A methionine in one of the target's loops sits at the heart of this site, with side chains from the binder's first and third helices gathered around it. The target is a DUF1905 domain-containing protein from the Terrabacteria group, and the binder is a helical miniprotein of 65 residues. Every structure and outcome here is computed, and none is measured.

Target sequence: MSKVYEFETLIHPVPDKGGAYIIFPYDIREEFGKGRVKVHARFDCHPYDGSIVNMGVKDEAGNICYIIGVQKAIRAAIGKQAGDRVQVTIQERME

Starting binder: EKAMIELFEELLKKMKDPSLKRELEEAKDKFLEAVEKGEVTDSIYNEAFYSLLRFNALVDEEENQ

This is the structural model for those sequences.
Amino acid sequence: MSKVYEFETLIHPVPDKGGAYIIFPYDIREEFGKGRVKVHARFDCHPYDGSIVNMGVKDEAGNICYIIGVQKAIRAAIGKQAGDRVQVTIQERME
Amino acid sequence: EKAMIELFEELLKKMKDPSLKRELEEAKDKFLEAVEKGEVTDSIYNEAFYSLLRFNALVDEEENQ
Repeated sequence: MSKVYEFETLIHPVPDKGGAYIIFPYDIREEFGKGRVKVHARFDCHPYDGSIVNMGVKDEAGNICYIIGVQKAIRAAIGKQAGDRVQVTIQERME
Repeated sequence: EKAMIELFEELLKKMKDPSLKRELEEAKDKFLEAVEKGEVTDSIYNEAFYSLLRFNALVDEEENQ
């Protein structure tokens, strides 16, 4: 049975672009043994099936931050934008 | 840089739509060219980052179908 991760986090902008993402606050190599993880996500109450990836984002200590994109359609549906906080639920998808 | 290049390559392996695959390859080549020349500006970096978010979402959509 897959673990469910629940957390609240900041929506980050892609500078000068229309994209946005959130940081998954766990190491997916430790949690899932993978560098790209397909997930069932919820942003507030809105479901999204996507993937957590490494795109070179790092924290202040230089540790890898894994991210998942928050699509424009999803941001519109929940009424939020980069700079806002969102409640996130993540569960690994088994194919 | 290195992580982004690796993701470009992974997405190219997974992308099925020939038109999207061509676009993805062009985006990768543009970023790699800048890396080889030592000319990765913030703008080029942000462009590649945005492209990867977009293409990753498109690959996910293909896999969901």

At the start, binder Met4, Leu7, Phe49, Leu52 and Leu53 surround that methionine, target Met55. Binder Tyr50 lies along the target loop from Lys17 to Gly19, while the end of helix 3 meets a polar patch of target Arg36, Lys38, Ser51 and Arg93. Swaps are always in the binder, and each variant is built on and compared with the incumbent, the best design so far.

## Variant 1

N56Y+E61N comes back with predicted affinity sharply down. Binder Asn56, on helix 3, hydrogen-bonds to target Arg36 and Ser51. Tyrosine keeps a bond to Ser51 and reaches target Val53, but only leans against Arg36. Position 61 makes no lasting contact either way, so I suspect the ring is too bulky for this polar spot, though the two swaps are not separated.

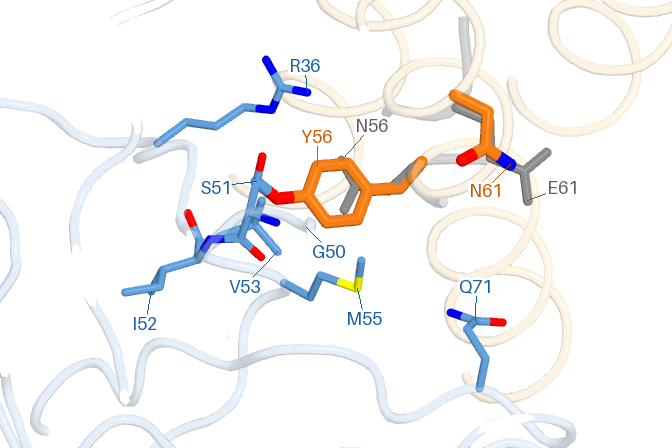
N56Y+E61N near target Arg36, Ser51 and Val53, with old side chains in gray, new ones in orange and target residues in blue. Dashes in these pictures mark polar contacts in a single prediction; only those that persist from model to model count as bonds in the text.

## Variant 2

The way I see it, L7F+N46S+E47K is a large loss for predicted binding. On helix 1, Phe7 keeps the leucine's contacts with target Val53 and Met55 and adds Arg36. On helix 3, Ser46 trades packing against target Pro15 for a bond to its backbone, and position 47 still only grazes target Lys17. Binder Asn56 loses its bond to target Ser51, so the larger ring may be unsettling the nearby polar patch.

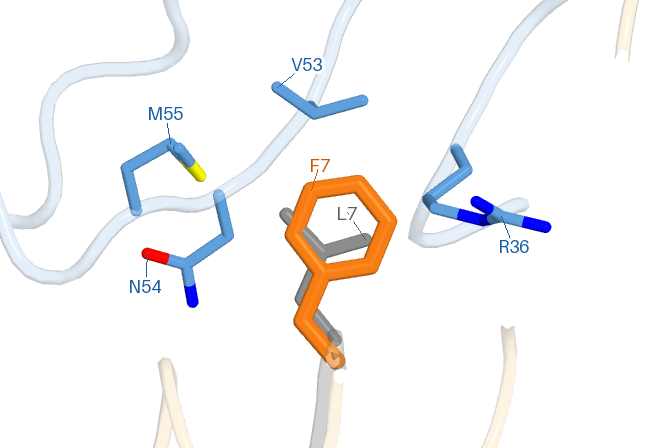
L7F beside target Arg36, Val53 and Met55.

## Variant 3

The model suggests that L7F+L11E+Y50L leaves affinity much lower than before. Phe7 again reaches target Arg36, and Glu11, a turn along helix 1, forms a salt bridge with it. However, binder Asn56 loses its bonds to target Arg36 and Ser51. Leu50 still touches target Lys17 but gives up Gly18 and Gly19. The new charge pair apparently cannot cover these losses.

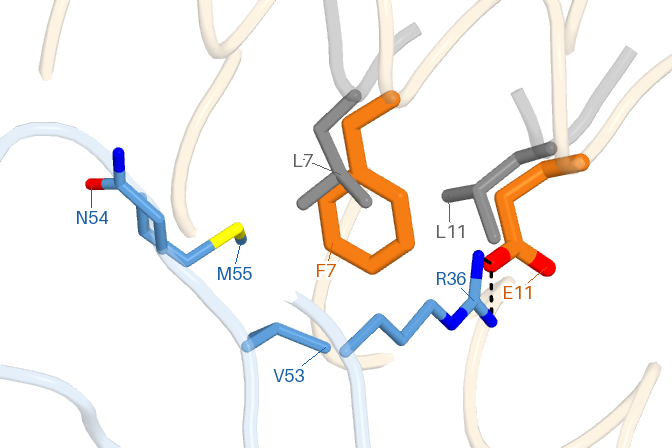
L7F+L11E with target Arg36, Val53 and Met55.

## Variant 4

With K14L+D60S, the binder is predicted to hold tighter than the incumbent. Lys14, on helix 1, puts a positive charge next to target Arg36, whereas leucine packs against that arginine. On helix 3, Ser60 replaces the aspartate's salt bridge to Arg36 with a hydrogen bond and stays in touch with target Gly50 and Ser51. Binder Glu63 loses its bridge to target Lys38. Relief of charge repulsion is a plausible reason for the gain, but either swap could contribute. Both are carried forward.

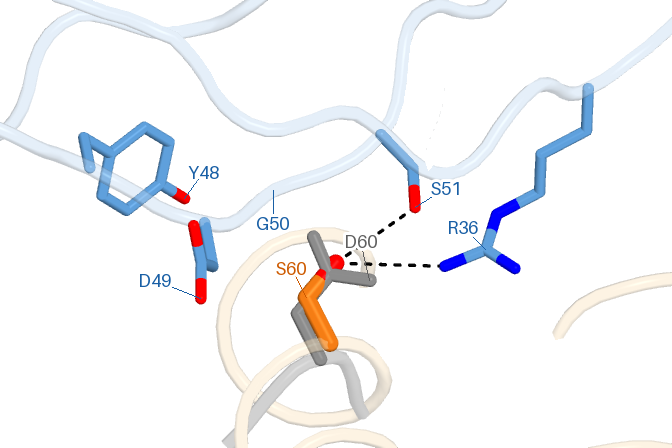
D60S among target Arg36, Gly50 and Ser51.

## Variant 5

For L14Q+F49N+A57W, computed affinity is steeply down. The variant cannot be placed reliably on the target, so I can only reason from the incumbent. There, binder Phe49 on helix 3 fills a hydrophobic pocket of target Val14, Tyr21, Met55, Val57 and Ile67, which a small polar asparagine should suit poorly. Gln14 also replaces the leucine lying against target Arg36, and Trp57 adds bulk where alanine skims target Tyr48 and Gln71.

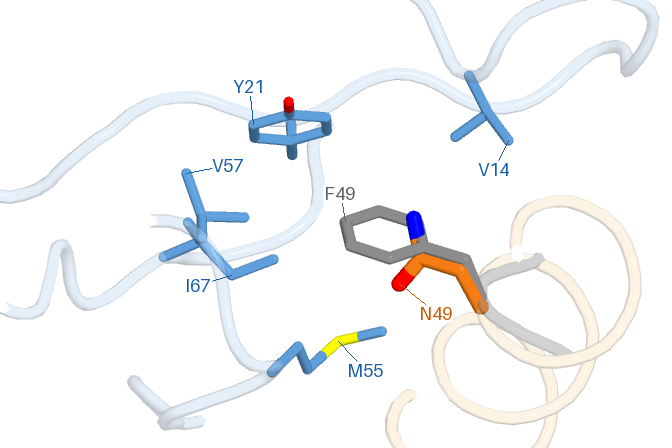
F49N laid onto the earlier design's pose, with target Val14, Tyr21, Met55, Val57 and Ile67.

## Variant 6

To my eye, L7Q+L53V+V59Q is a loss for modelled binding. Both glutamines hydrogen-bond to target Arg36, and Gln7 keeps its contacts with target Val53 and Met55. But binder Leu53, on helix 3, rests against target Tyr21 and Met55, and the shorter valine hardly reaches the surface. Binder Phe49 also loses target Ile67. Thinner hydrophobic packing seems to outweigh the added polar bonds.

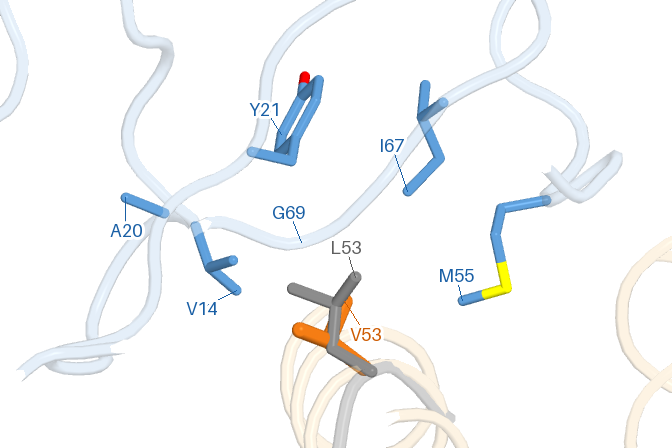
L53V facing target Ala20, Tyr21, Met55 and Ile67.

## Variant 7

The model suggests that S19K+D42R+Y50E leaves affinity higher than before. Where Tyr50 simply lies against the target loop, Glu50 hydrogen-bonds to the backbone of Gly18 and Gly19 while still touching Lys17. Exposed backbone amides are natural partners for a carboxylate. Binder Asn46 also gains a bond to the backbone of target Pro15. Binder positions 19 and 42 stay off the interface, making Glu50 the likeliest contributor, though it is not tested alone. All three swaps join the incumbent.

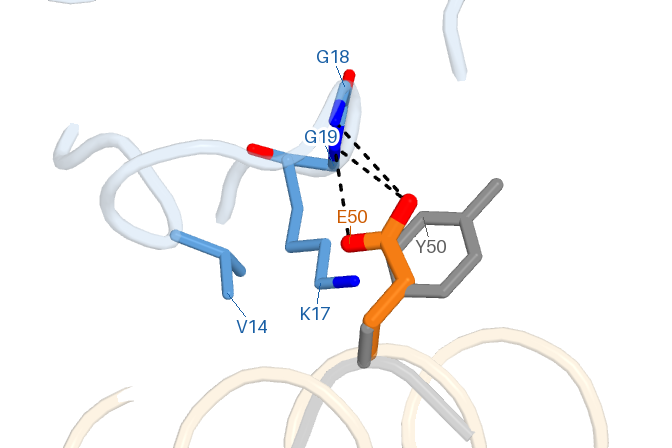
Y50E alongside target Lys17, Gly18 and Gly19.

## Variant 8

With E6D+S43D+R54E, the binder is expected to be on par with the incumbent. Asp43, early in helix 3, gains a salt bridge to target Lys17, as does binder Glu47. Positions 6 and 54 have no stable target partner before or after. Exposed charge pairs compete with water, which may be why these buy nothing evident. The swaps are not kept.

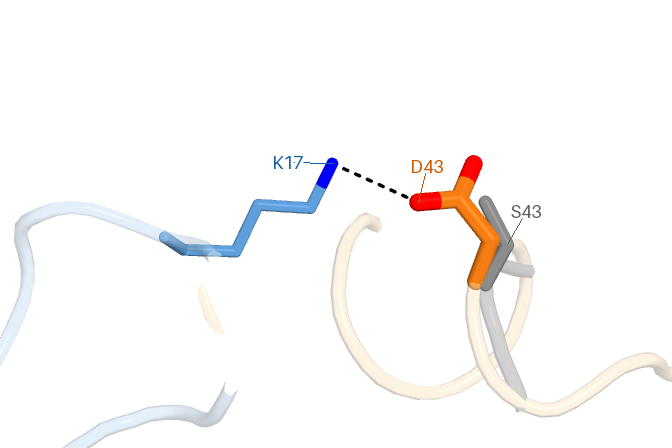
S43D next to target Lys17.

## Variant 9

L7Y+E10V+F49V sends predicted affinity far down. Of the pocket that Phe49 fills, Val49 touches only target Val14. On helix 1, Tyr7 gains a hydrogen bond to target Arg36, while Val10 largely surrenders the glutamate's packing there. Binder Met4 also leaves target Met55. The underfilled pocket is my main suspect, with helix 1 possibly sharing the cost.

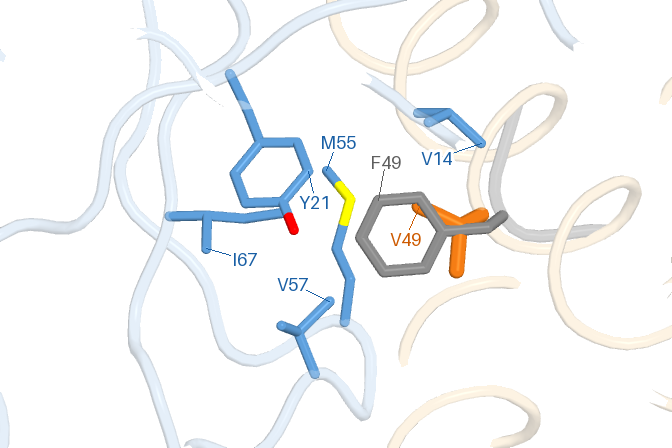
F49V with target Val14, Tyr21, Met55, Val57 and Ile67.

## Variant 10

As I read it, L11F+F49I+V59F is a heavy loss for predicted binding. Ile49, like valine, reaches only target Val14. The new rings offer little in return: Phe11 merely brushes target Arg36, and Phe59 loses even the valine's glancing touch there. Hydrophobicity alone seems insufficient at position 49, where the pocket probably needs the reach and flat face of a ring.

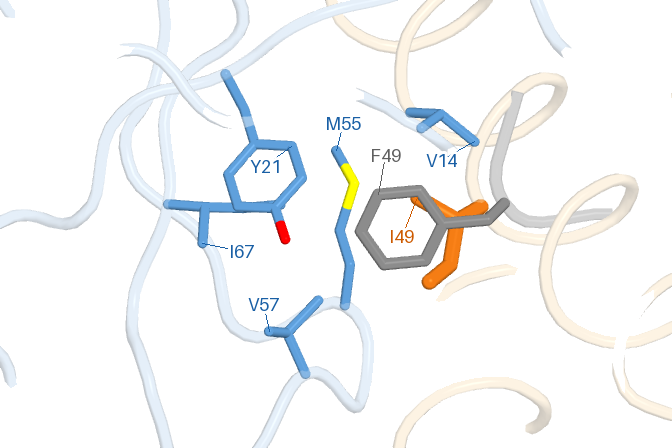
F49I with target Val14, Tyr21, Met55, Val57 and Ile67.

## Variant 11

According to the model, E47L+L52R leaves affinity far lower than before. No trustworthy arrangement of the complex emerges. In the incumbent, binder Leu52 on helix 3 sits against target Met55, while Glu47 is only marginally in contact with target Lys17. Arginine would bring a charge to the hydrophobic cluster around the methionine, which I take to be the likelier problem.

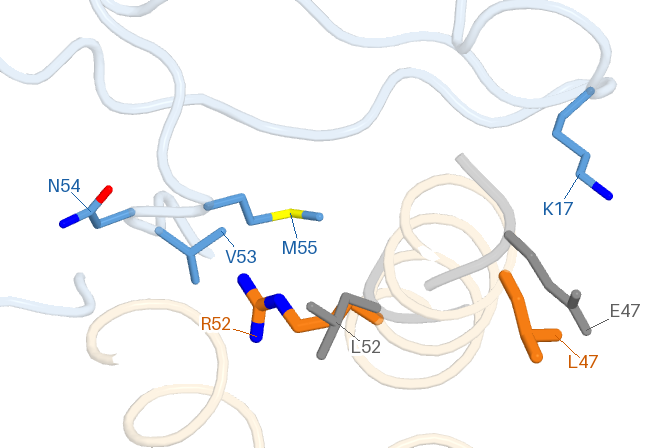
E47L+L52R laid onto the earlier design's pose, near target Lys17, Val53 and Met55.

## Variant 12

With L53E+E63W, the binder is predicted to be much looser than the incumbent. Its position on the target is uncertain, but both swaps remove interface side chains. Glu53 would put a carboxylate where leucine covers target Tyr21 and Met55. Trp63 cannot make the salt bridge that binder Glu63 now has with target Arg36. Either change could account for the result.

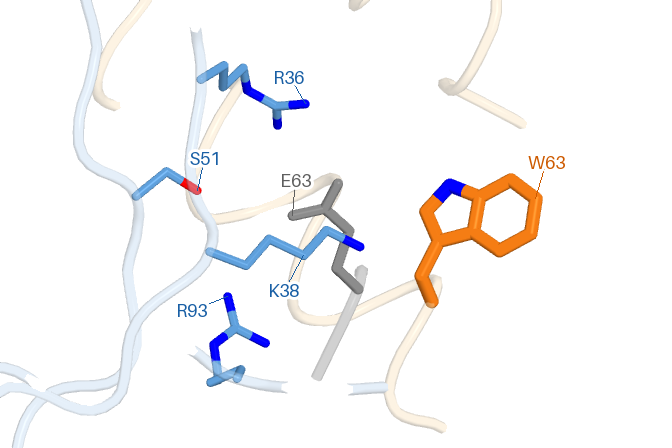
E63W with target Arg36, Lys38, Ser51 and Arg93.

## Variant 13

L14Q+S60D comes back with computed affinity down. Gln14 exchanges the leucine's packing on target Arg36 for a hydrogen bond, and Asp60 forms salt bridges with target Arg36 and Arg93. Meanwhile, binder Glu63 lets go of both arginines and pairs with target Lys38, and binder Glu10 comes off Arg36. The new polar contacts appear to displace existing ones. This supports keeping Leu14 and Ser60 together without telling us which matters more.

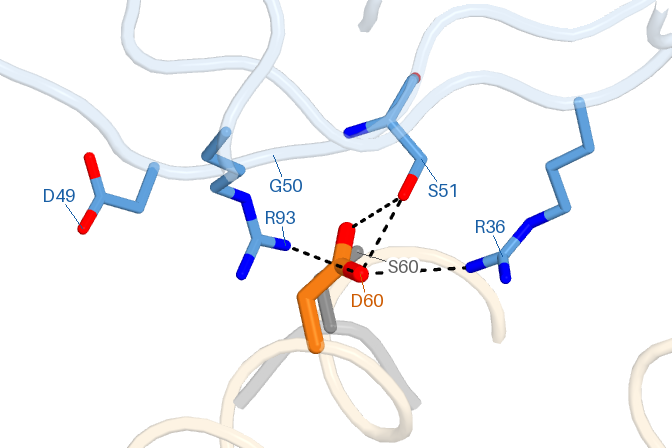
S60D among target Arg36, Ser51 and Arg93.

## Variant 14

The way I see it, E6D+E36D+N64S is a non-event for predicted binding. The shortened acids, on helices 1 and 2, do not engage the target. Near the binder's C-terminus, Ser64 keeps the asparagine's bond to target Arg93 but drops the one to the backbone of Asp49. Binder Leu53 loses target Tyr21, and Ser60 gains a bond to the backbone of target Ser51. These shifts seem minor or offsetting, and the incumbent stays.

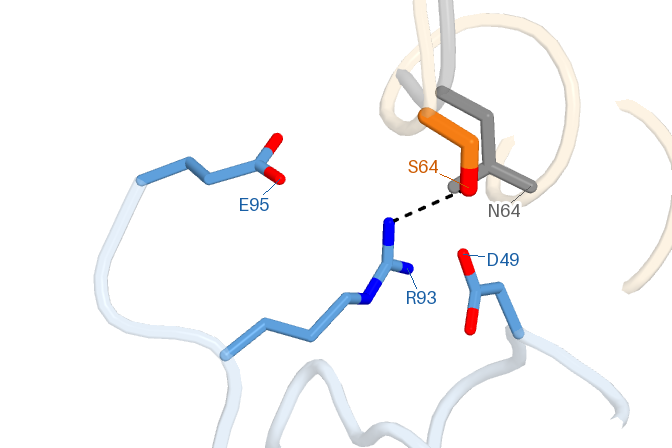
N64S near target Asp49, Arg93 and Glu95.

## Variant 15

The model suggests that E50D+N64S leaves affinity far below where it was. It offers no dependable pose to inspect. Since N64S is tolerated in the previous variant, suspicion falls on Asp50. Aspartate keeps the charge but is a methylene shorter, so it may fail to reach the backbone of target Gly18 and Gly19. That would fit tyrosine and glutamate both reaching those glycines while leucine does not.

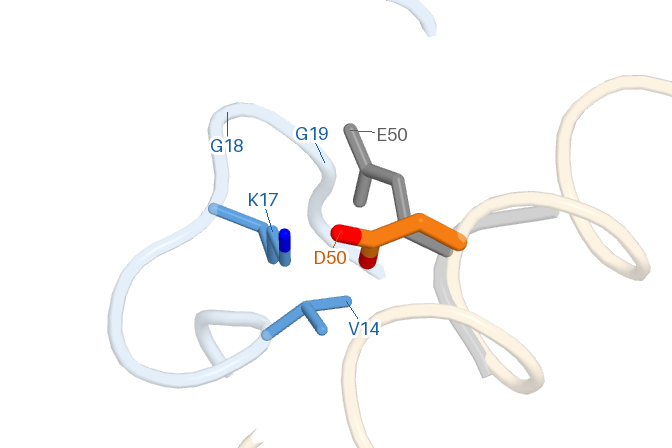
E50D laid onto the earlier design's pose, beside target Lys17, Gly18 and Gly19.

## Variant 16

With K13R+P18K+R54E, the binder is expected to be tighter than the incumbent. The positions lie on helices 1, 2 and 3 respectively, and none makes a persistent target contact before or after, so the contacts do not explain the gain. Replacing proline might alter helix 2, but that is conjecture. All three swaps are kept.

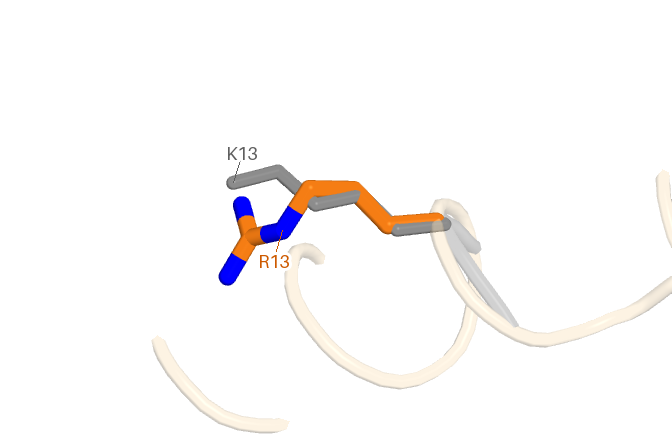
K13R, with no target residue close enough to be drawn.

## What this target wants

The best design is variant 16, whose predicted binding is far better than that of the starting binder. It carries K13R+K14L+P18K+S19K+D42R+Y50E+R54E+D60S.

Final binder: EKAMIELFEELLRLMKDKKLKRELEEAKDKFLEAVEKGEVTRSIYNEAFESLLEFNALVSEEENQ

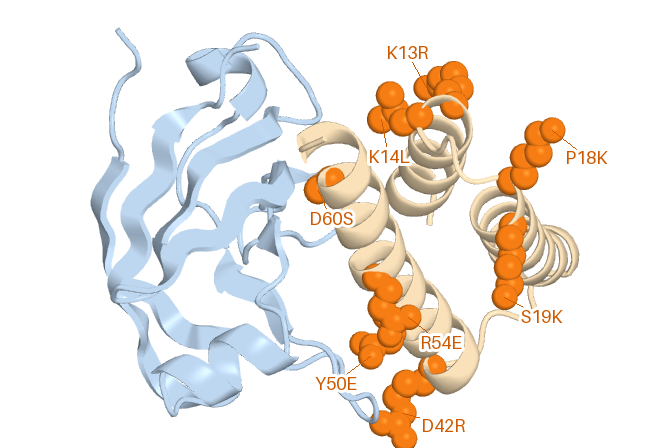
The whole final complex, with the target in pale blue, the binder in pale orange and side chains that differ from the start as orange spheres.

The predictions favor a hydrophobic center built around target Met55, with binder Phe49 filling the adjoining pocket and leucines at positions 7, 52 and 53. On one flank, they favor glutamate at binder position 50, long enough to bond to the backbone of target Gly18 and Gly19. On the other, they favor binder Leu14 against target Arg36, compact polar side chains at 56 and 60 bonding to target Arg36 and Ser51, and binder Glu63 supplying the salt bridge. Position 64 can meet target Arg93 with either asparagine or serine.

Because the swaps come in groups, the warnings for individual positions are inferences. In the binder, the predictions argue against smaller side chains at 49, 50 or 53, charges at 52 or 53, aromatic bulk at 7 or 56, and a positive charge beside target Arg36. Extra salt bridges at the rim bring no evident predicted gain, so they are a poor reason to disturb the packing around Met55.